The target is the acid stress-induced BolA-like protein IbaG/YrbA from Actinomycetota.

Target sequence: MATSEELKQRIETAIPGSSAQVTGDDGHHFEAVVVAPQFEGMSRIAQHRLVYDVFEGELGGRIHALSLQTKAPARTSS

Starting minibinder sequence: GPPSPAELAAAEEELLGLLELAKEPHRRGAEAEGERRIDKDRLRIFLSPIVKLYLRENPGISKATVDAKIEQVVNQ

Predicted complex (target, then binder):
Amino acid sequence: MATSEELKQRIETAIPGSSAQVTGDDGHHFEAVVVAPQFEGMSRIAQHRLVYDVFEGELGGRIHALSLQTKAPARTSS
Amino acid sequence: GPPSPAELAAAEEELLGLLELAKEPHRRGAEAEGERRIDKDRLRIFLSPIVKLYLRENPGISKATVDAKIEQVVNQ
């Protein structure tokens, strides 16, 4: 069964240096907030594509839904 | 303040792009389960949480606008 911890670990493994916070108590519908340095300079669409690629083949089946927030690491200019 | 017409148009275009992006992996997952065409109701269910999160982050977009974009993607 899919769990939020499993999805978090898969995102963080597939996207090195990323941080994922995944929720989804029903084991089918998940929300993920993903922060990754790889997202810098990418459109939101490209950022979402990168995360969805981790789960290609499982979306719409084992993972019924996955909604995303994607962000480059926050920078307060120093 | 409320979003400008340009900001609203950009948000609508971005939302359509995100929904269209999500449609492709959903289609591939359904094909892996042996389905030959996308079930529109299953696609609506798949897209609904994406829209919910987007509205939460973009409160200037109306629900009516979002519903129209879902139907546009579902009926393509």
């Amino acid at each position: 069964m899919a769990t939020s911890e499993e999805l978090k670990q898969r995102i963080e493994t597939a996207i090195p240096g990323s941080s994922a916070q995944v929720t989804g108590d029903d084991g089918h519908h998940f929300e993920a907030v993903v922060v990754a340095p790889q997202f810098e300079g990418m459109s939101r669409i490209a950022q979402h594509r990168l995360v969805y690629d981790v789960f290609e083949g499982e979306l719409g089946g084992r993972i019924h839904a996955l909604s995303l927030q994607t962000k480059a690491p926050a920078r307060t200019s120093s | 303040g409320p979003p400008s017409p340009a900001e609203l148009a950009a948000a609508e275009e971005e939302l359509l792009g995100l929904l269209e992006l999500a449609k492709e992996p959903h289609r591939r997952g359904a094909e892996a389960e042996g389905e030959r065409r996308i079930d529109k109701d299953r696609l609506r269910i798949f897209l609904s949480p994406i829209v919910k999160l987007y509205l939460r982050e973009n409160p200037g977009i109306s629900k009516a606008t979002v519903d129209a974009k879902i139907e546009q993607v579902v009926n393509q």

All structures and binding outcomes described here are computational predictions, and none has been measured.

The first variant makes the change G17N in helix 1 of the binder, where the glycine only grazes target I45. The change is predicted to be harmful, and the starting design remains the running best. The variant cannot be placed reliably on the target. One possible reason is that the helix lies too close to the nonpolar I45 to accommodate a larger, polar residue.

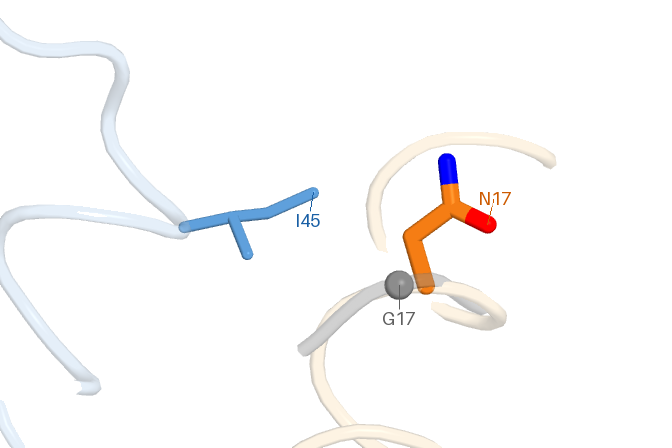
G17N is shown near target I45, with the old side chain in gray, the new one in orange and the target residue in blue. Each close-up shows one of several predicted models, with close polar atoms joined by dashes; some don't hold up in repeat predictions, and the text doesn't count them.

The next variant combines F46Y, Y54E, R56Y and E57M in binder helix 2. F46 rests against target L59, H64 and A65, Y54 brushes target R44, and R56 has no consistent partner. Binder E57 forms a salt bridge with target R44 and a hydrogen bond with target Q69. Together the changes are predicted to be harmful, and none is kept. No dependable model of the complex emerges. Losing the polar contacts of E57 or burying a hydroxyl at position 46 could contribute, but the effects cannot be separated.

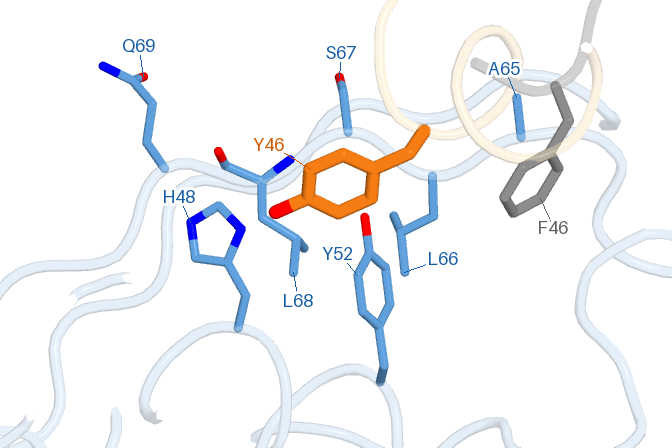
F46Y is overlaid on the earlier design's pose, among target H48, Y52, A65, L66, S67, L68 and Q69.

P49F replaces a proline in binder helix 2 that makes only glancing contact with target A65 and S67. This change is predicted to be very helpful, and the variant becomes the running best. F49 lies against target H29 and A65, and binder L53 gains contact with target E31, although binder F46 loses target L59 and H64. The aromatic ring probably covers a part of the target's strands that proline cannot reach. Removing proline also restores a backbone amide hydrogen, which may steady the helix.

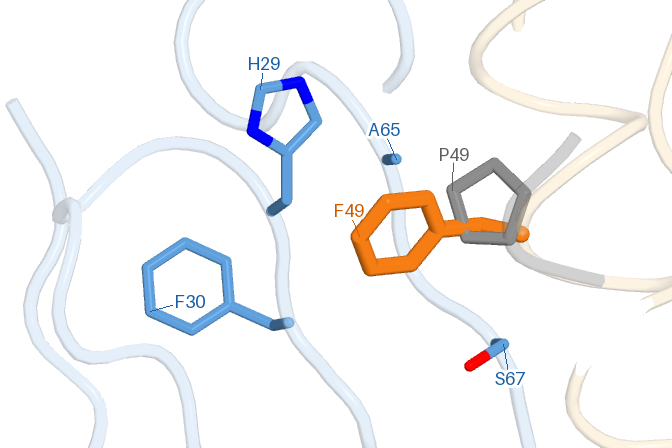
P49F is shown with target H29, F30, A65 and S67.

E14K reverses the charge of a residue in binder helix 1 that lies against target R44 and forms a salt bridge with it. The reversal is predicted to be very harmful and is discarded. K14 still touches R44, but the salt bridge is gone, and binder H26 loses contact with target G60. The likely cost is that a positive charge now sits beside the arginine, where there had been an attracting negative one.

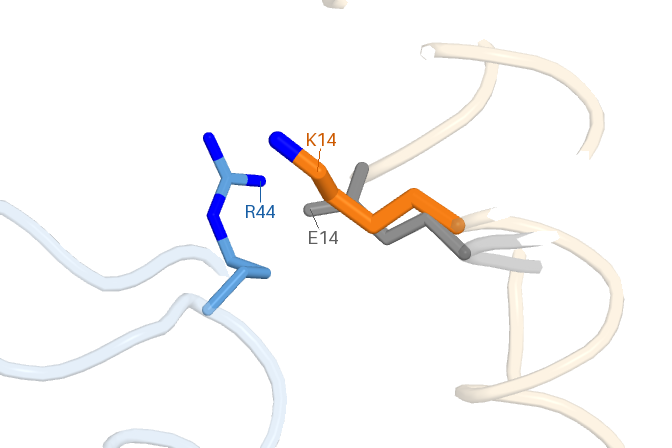
E14K is shown beside target R44.

R42H, F46Y, F49V and Y54F are made together in binder helix 2. In the running best, R42 contacts target H64, F46 contacts target Y52, A65 and L66, F49 covers target H29 and A65, and Y54 leans on target R44. The set is predicted to be harmful, so the running best stands. H42 has no lasting contact, Y46 meets target H64 and A65, and V49 and F54 keep their predecessors' partners. Binder G29 loses its backbone hydrogen bond to target L59, and binder E33 leaves target G61. A looser hold on this loop or the smaller side chain at position 49 may be responsible, though no change is tested alone.

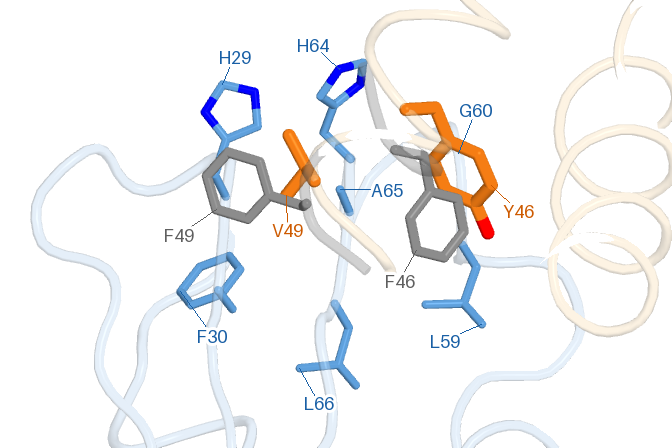
F49V and F46Y are shown with target H29, F30, L59, G60, H64, A65 and L66.

F46P puts proline in place of the binder helix 2 phenylalanine that sits against target Y52, A65 and L66. It is predicted to be very harmful and is not retained. The binder no longer adopts a well-defined position on the target. Proline both removes a large hydrophobic surface and interrupts helical hydrogen bonding, and either effect could account for the loss.

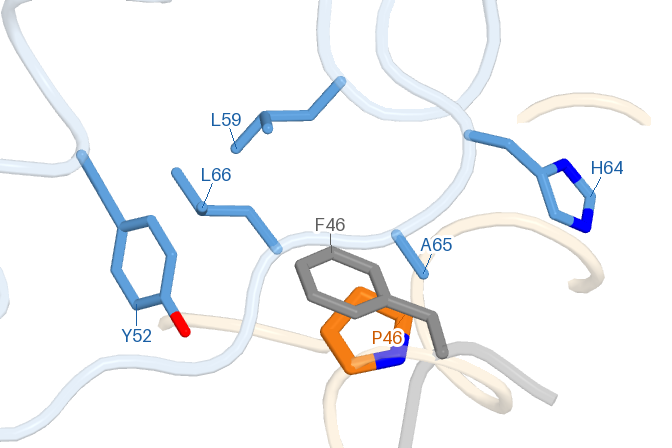
F46P is shown with target Y52, L59, H64, A65 and L66.

Further along binder helix 2, Y54R replaces the tyrosine that rests on target R44. The prediction is that this is very harmful, and the tyrosine stays. No reliable bound arrangement is found. An aromatic ring can lie favorably against an arginine, whereas a second arginine probably repels it.

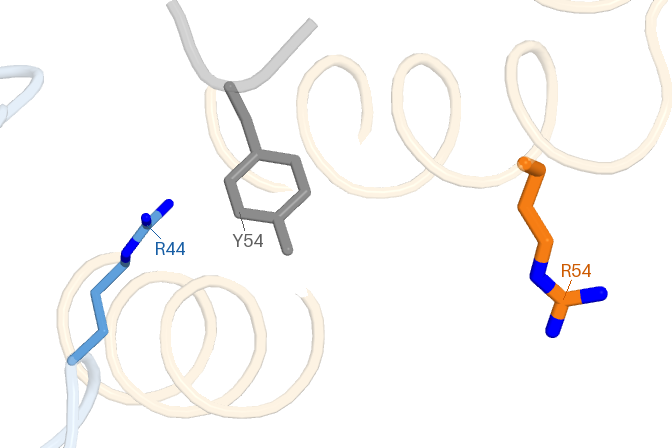
Y54R is overlaid on the earlier design's pose next to target R44.

Y54S exchanges the same binder tyrosine, the neighbor of target R44, for a small, uncharged residue. Serine is also predicted to be very harmful and is dropped. The complex is again too uncertain for contacts to be assigned. Since serine carries no charge, repulsion alone cannot explain the sensitivity of this position, and the bulk or aromatic face of the ring probably matters.

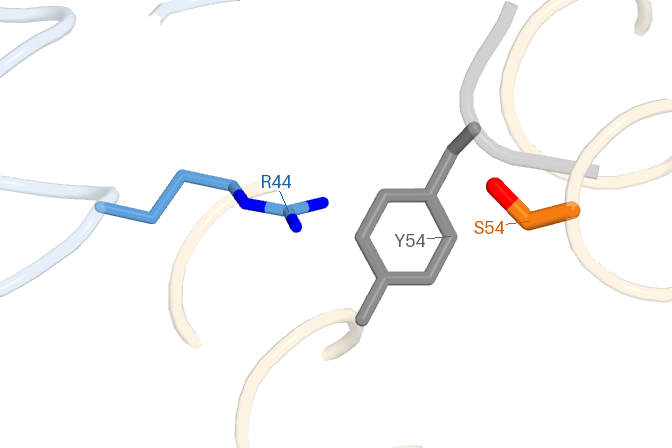
Y54S is superimposed on the earlier design's pose beside target R44.

In binder helix 1, L18H alters a leucine nestled against R44, I45 and H48 of the target's helix. This change is predicted to be very harmful, leaving the running best as it is. The variant has no trustworthy docked structure. Histidine is flatter and more polar than leucine, and it probably fits poorly against I45 and the nonpolar portions of the surrounding side chains.

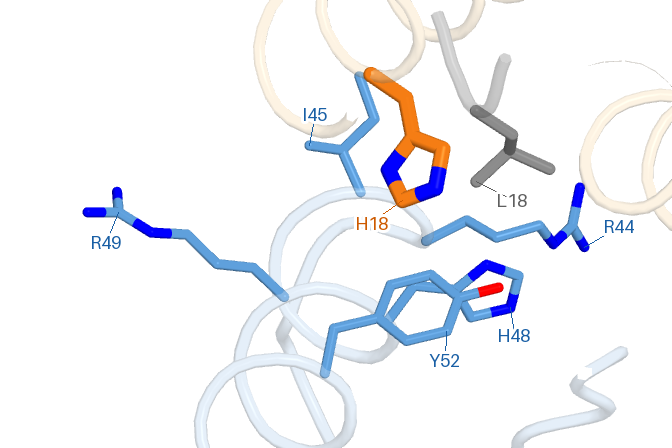
L18H is shown with target R44, I45, H48, R49 and Y52.

R56E reverses a charge in binder helix 2, where R56 forms a salt bridge with target E31 in the running best. The variant is set aside because the change is predicted to be very harmful. Its placement on the target is uncertain, but a glutamate here would presumably face E31 and turn an attraction into a repulsion.

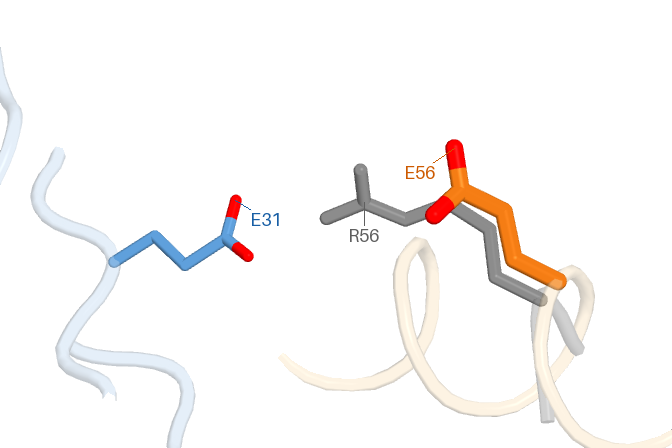
R56E is laid onto the earlier design's pose near target E31.

A22W introduces a large aromatic side chain into binder helix 1, where alanine only just reaches target Y52. It is predicted to be harmless but brings no clear gain, so it is not carried forward. W22 forms a hydrogen bond with target H48 and contacts target Y52, L59 and L68, while binder F49 gains target L66. However, binder H26 loses target G60, and the backbone hydrogen bond between binder G29 and target L59 disappears. There appears to be room for tryptophan, with its added contacts perhaps offset by those lost at the loop.

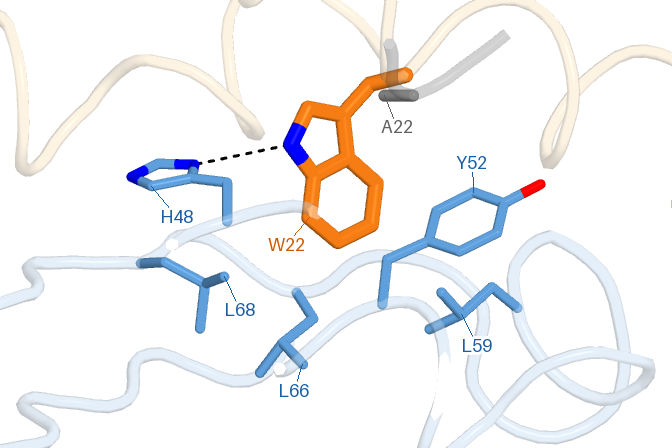
A22W is shown among target H48, Y52, L59, L66 and L68.

L53K changes a leucine in binder helix 2 that lies across target strand residues E31, S67, L68 and Q69. Lysine is predicted to be harmless, performing about as well as leucine, and the running best keeps L53. K53 preserves those contacts, reaches target A32, and makes a salt bridge with target E31 and a backbone hydrogen bond to target S67. Binder I50 gains target L66, but binder G29 loses its bond to target L59. The long hydrocarbon stem of lysine probably substitutes for leucine, although the added polar contacts yield no net benefit.

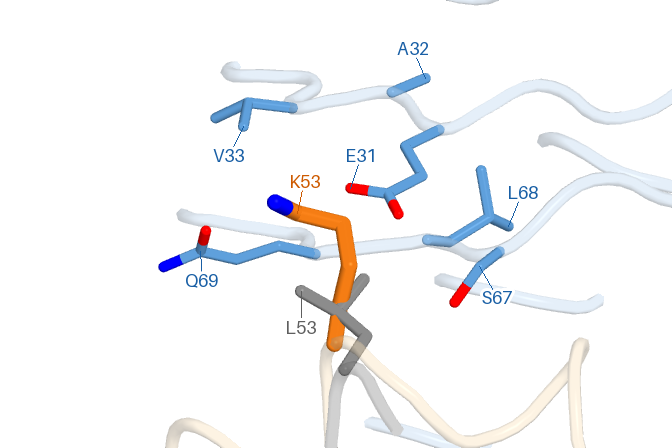
L53K is shown with target E31, A32, V33, S67, L68 and Q69.

E14T places a short, neutral side chain at the binder helix 1 position that pairs with target R44. The effect is predicted to be very harmful, and E14 is retained. No bound position is modelled with confidence. Taken with E14K, this suggests that avoiding a positive charge is not enough and that the position needs the reach and negative charge of glutamate.

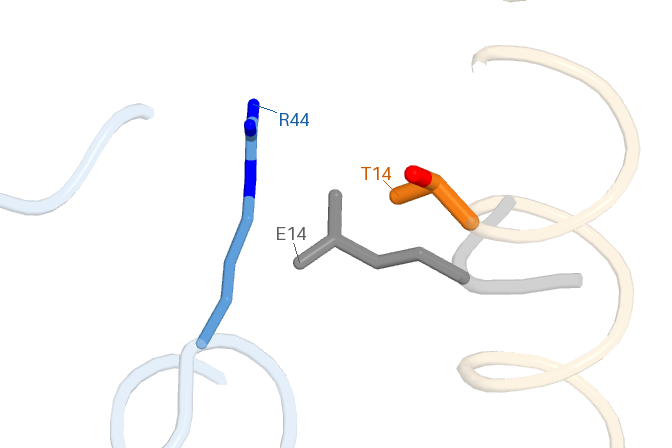
E14T is shown next to target R44.

L21H replaces a leucine in binder helix 1 that sits among target I45, H48, R49 and Y52. Histidine here is predicted to be very harmful and is rejected. The prediction does not settle on a reliable complex. As at binder position 18, one helical turn away, the target surface seems to favor an aliphatic side chain of leucine's shape over a polar ring.

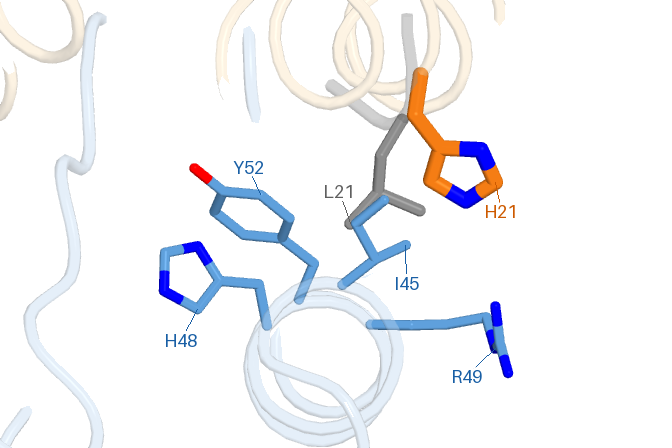
L21H is overlaid on the earlier design's pose with target I45, H48, R49 and Y52.

Another variant joins L21I in binder helix 1 with R42Q, F46L and F49I in helix 2. Beforehand, L21 touches target I45, H48, R49 and Y52, and R42 touches target H64. F46 meets target Y52, A65 and L66, and F49 meets target H29 and A65. The combination is predicted to be very harmful and is not adopted. The binder shifts on the target: I21 no longer reaches target Y52, L46 keeps only target A65, I49 moves to target E31 and S67, and Q42 forms a hydrogen bond with target H64. Binder L53 loses target E31 and L68, and binder G29 loses its bond to target L59. Positions 21, 46 and 49 all remain hydrophobic, so size and shape probably matter too, though no single change can be blamed.

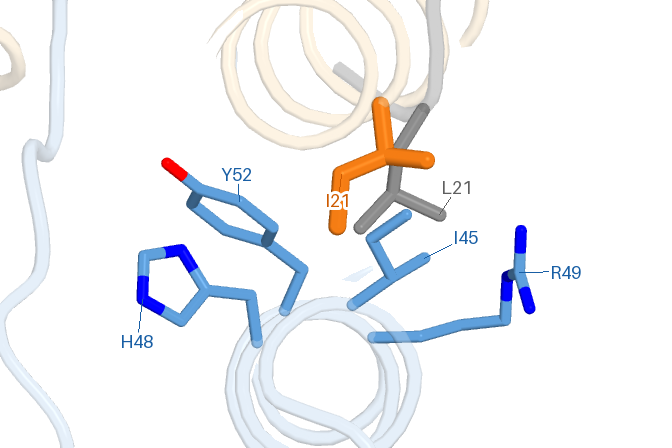
L21I is shown with target I45, H48, R49 and Y52.

E33R reverses a charge in binder helix 1, where the glutamate touches target G61 and forms a hydrogen bond with the backbone of target R62. The change is predicted to be helpful and joins P49F in the running best. R33 bonds to the backbone of target G60. Binder P25 gains target Y52 and binder F46 gains target G60 and H64, while binder H26 and G29 lose their links to target G60 and L59, respectively. Arginine is a long hydrogen-bond donor, which may suit the exposed carbonyl groups of this glycine-rich loop.

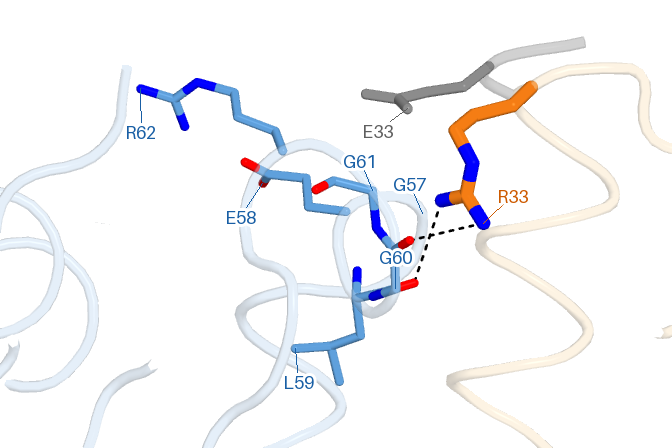
E33R is shown with target G57, E58, L59, G60, G61 and R62.

P25T replaces a proline within binder helix 1 that now contacts target Y52 and L59. Predicted to be very helpful, it is carried into the running best. T25 touches the same target residues, binder R33 gains a hydrogen bond to the backbone of target G57, and binder R28 no longer lies closely against target E56. These small differences do not readily explain so large a gain. As with P49F, relieving a helix of a proline may be the more important effect.

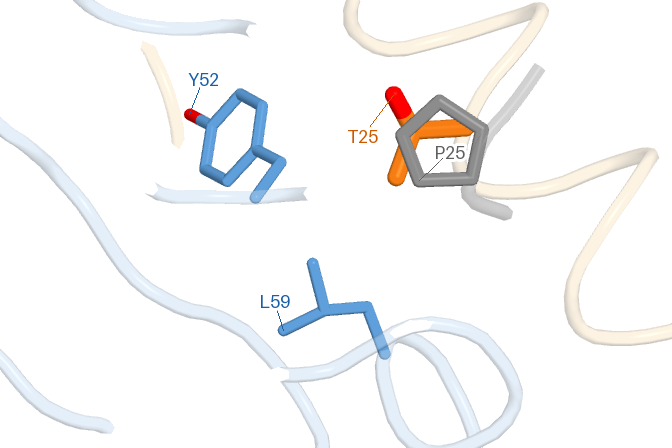
P25T is shown with target Y52 and L59.

One turn along binder helix 1, G29Y adds an aromatic ring where glycine makes only faint contact with target G57 and L59. The addition is predicted to be very harmful, so glycine remains. Y29 lies against target G60 and G61, but binder T25 loses target Y52, and binder R33 loses its hydrogen bonds to the backbone of target G57 and L59. The ring probably crowds the loop and prevents the close approach that those contacts require.

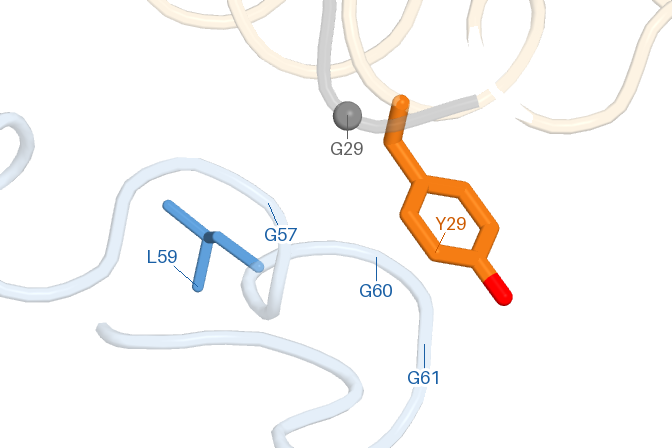
G29Y is shown with target G57, L59, G60 and G61.

T25K in binder helix 1 is combined with I50A, K52R and E57L in helix 2. T25 contacts target Y52 and L59, I50 contacts target Y52 and L66, and K52 forms a salt bridge with target E31. Both I50 and K52 make backbone hydrogen bonds to target S67, and E57 forms a hydrogen bond with target Q69. The set is predicted to be helpful, and all four changes enter the running best. K25 keeps target Y52 and forms a salt bridge with target D53, despite lying near the positive target R49. A50 and R52 preserve the bonds to S67, R52 still pairs with E31, and L57 rests on Q69. Binder E24 gains a salt bridge with target R49, and binder F49 reaches target L66. The new charge pairs may outweigh the lost packing of I50, but credit cannot be assigned to any one change.

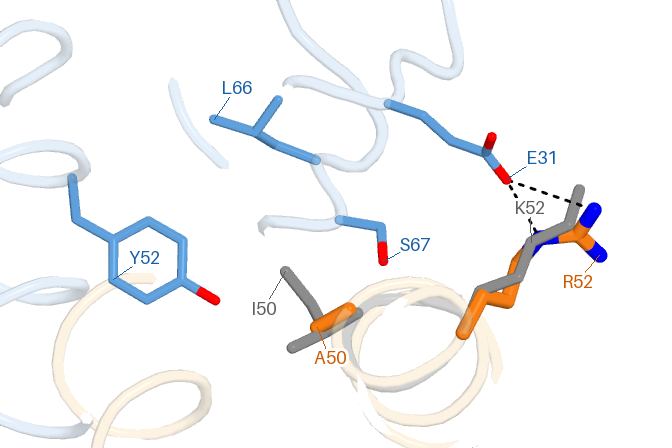
I50A and K52R are shown with target E31, Y52, L66 and S67.

This variant is the best design overall. It differs from the start by P25K, E33R, P49F, I50A, K52R and E57L, and it is predicted to be a far better binder, with a confidently modelled interface.

Final minibinder sequence: GPPSPAELAAAEEELLGLLELAKEKHRRGAEARGERRIDKDRLRIFLSFAVRLYLRLNPGISKATVDAKIEQVVNQ

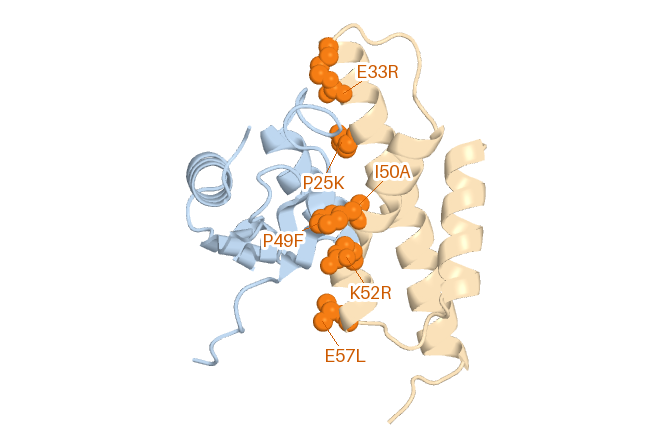
The final complex is shown with the target in pale blue, the binder in pale orange and the side chains that differ from the start as orange spheres.

The predictions favor a binder that covers the target's helix, strands and intervening loop with well-fitted nonpolar side chains bordered by complementary charges. Against the target helix, they favor leucines at binder positions 18 and 21, with glutamate at 14 and tyrosine at 54 flanking target R44. Over the strands and the adjoining loop, they favor phenylalanines at binder positions 46 and 49, leucine or lysine at 53, and a positive residue at 56 facing target E31, which binder R52 also engages. At the glycine-rich loop, arginine is preferred at binder position 33, with glycine at 29 leaving it room. Binder position 25 does better with threonine than proline, and lysine there pairs with target D53, although it is tested only in combination.

The predictions disfavor proline at binder positions 25, 46 and 49, histidine in place of the leucines at 18 and 21, asparagine at 17 and a bulky ring at 29. They also weigh against positive charge beside target R44 and negative charge beside target E31. Added contacts alone do not ensure a predicted gain, particularly when existing ones are lost in exchange.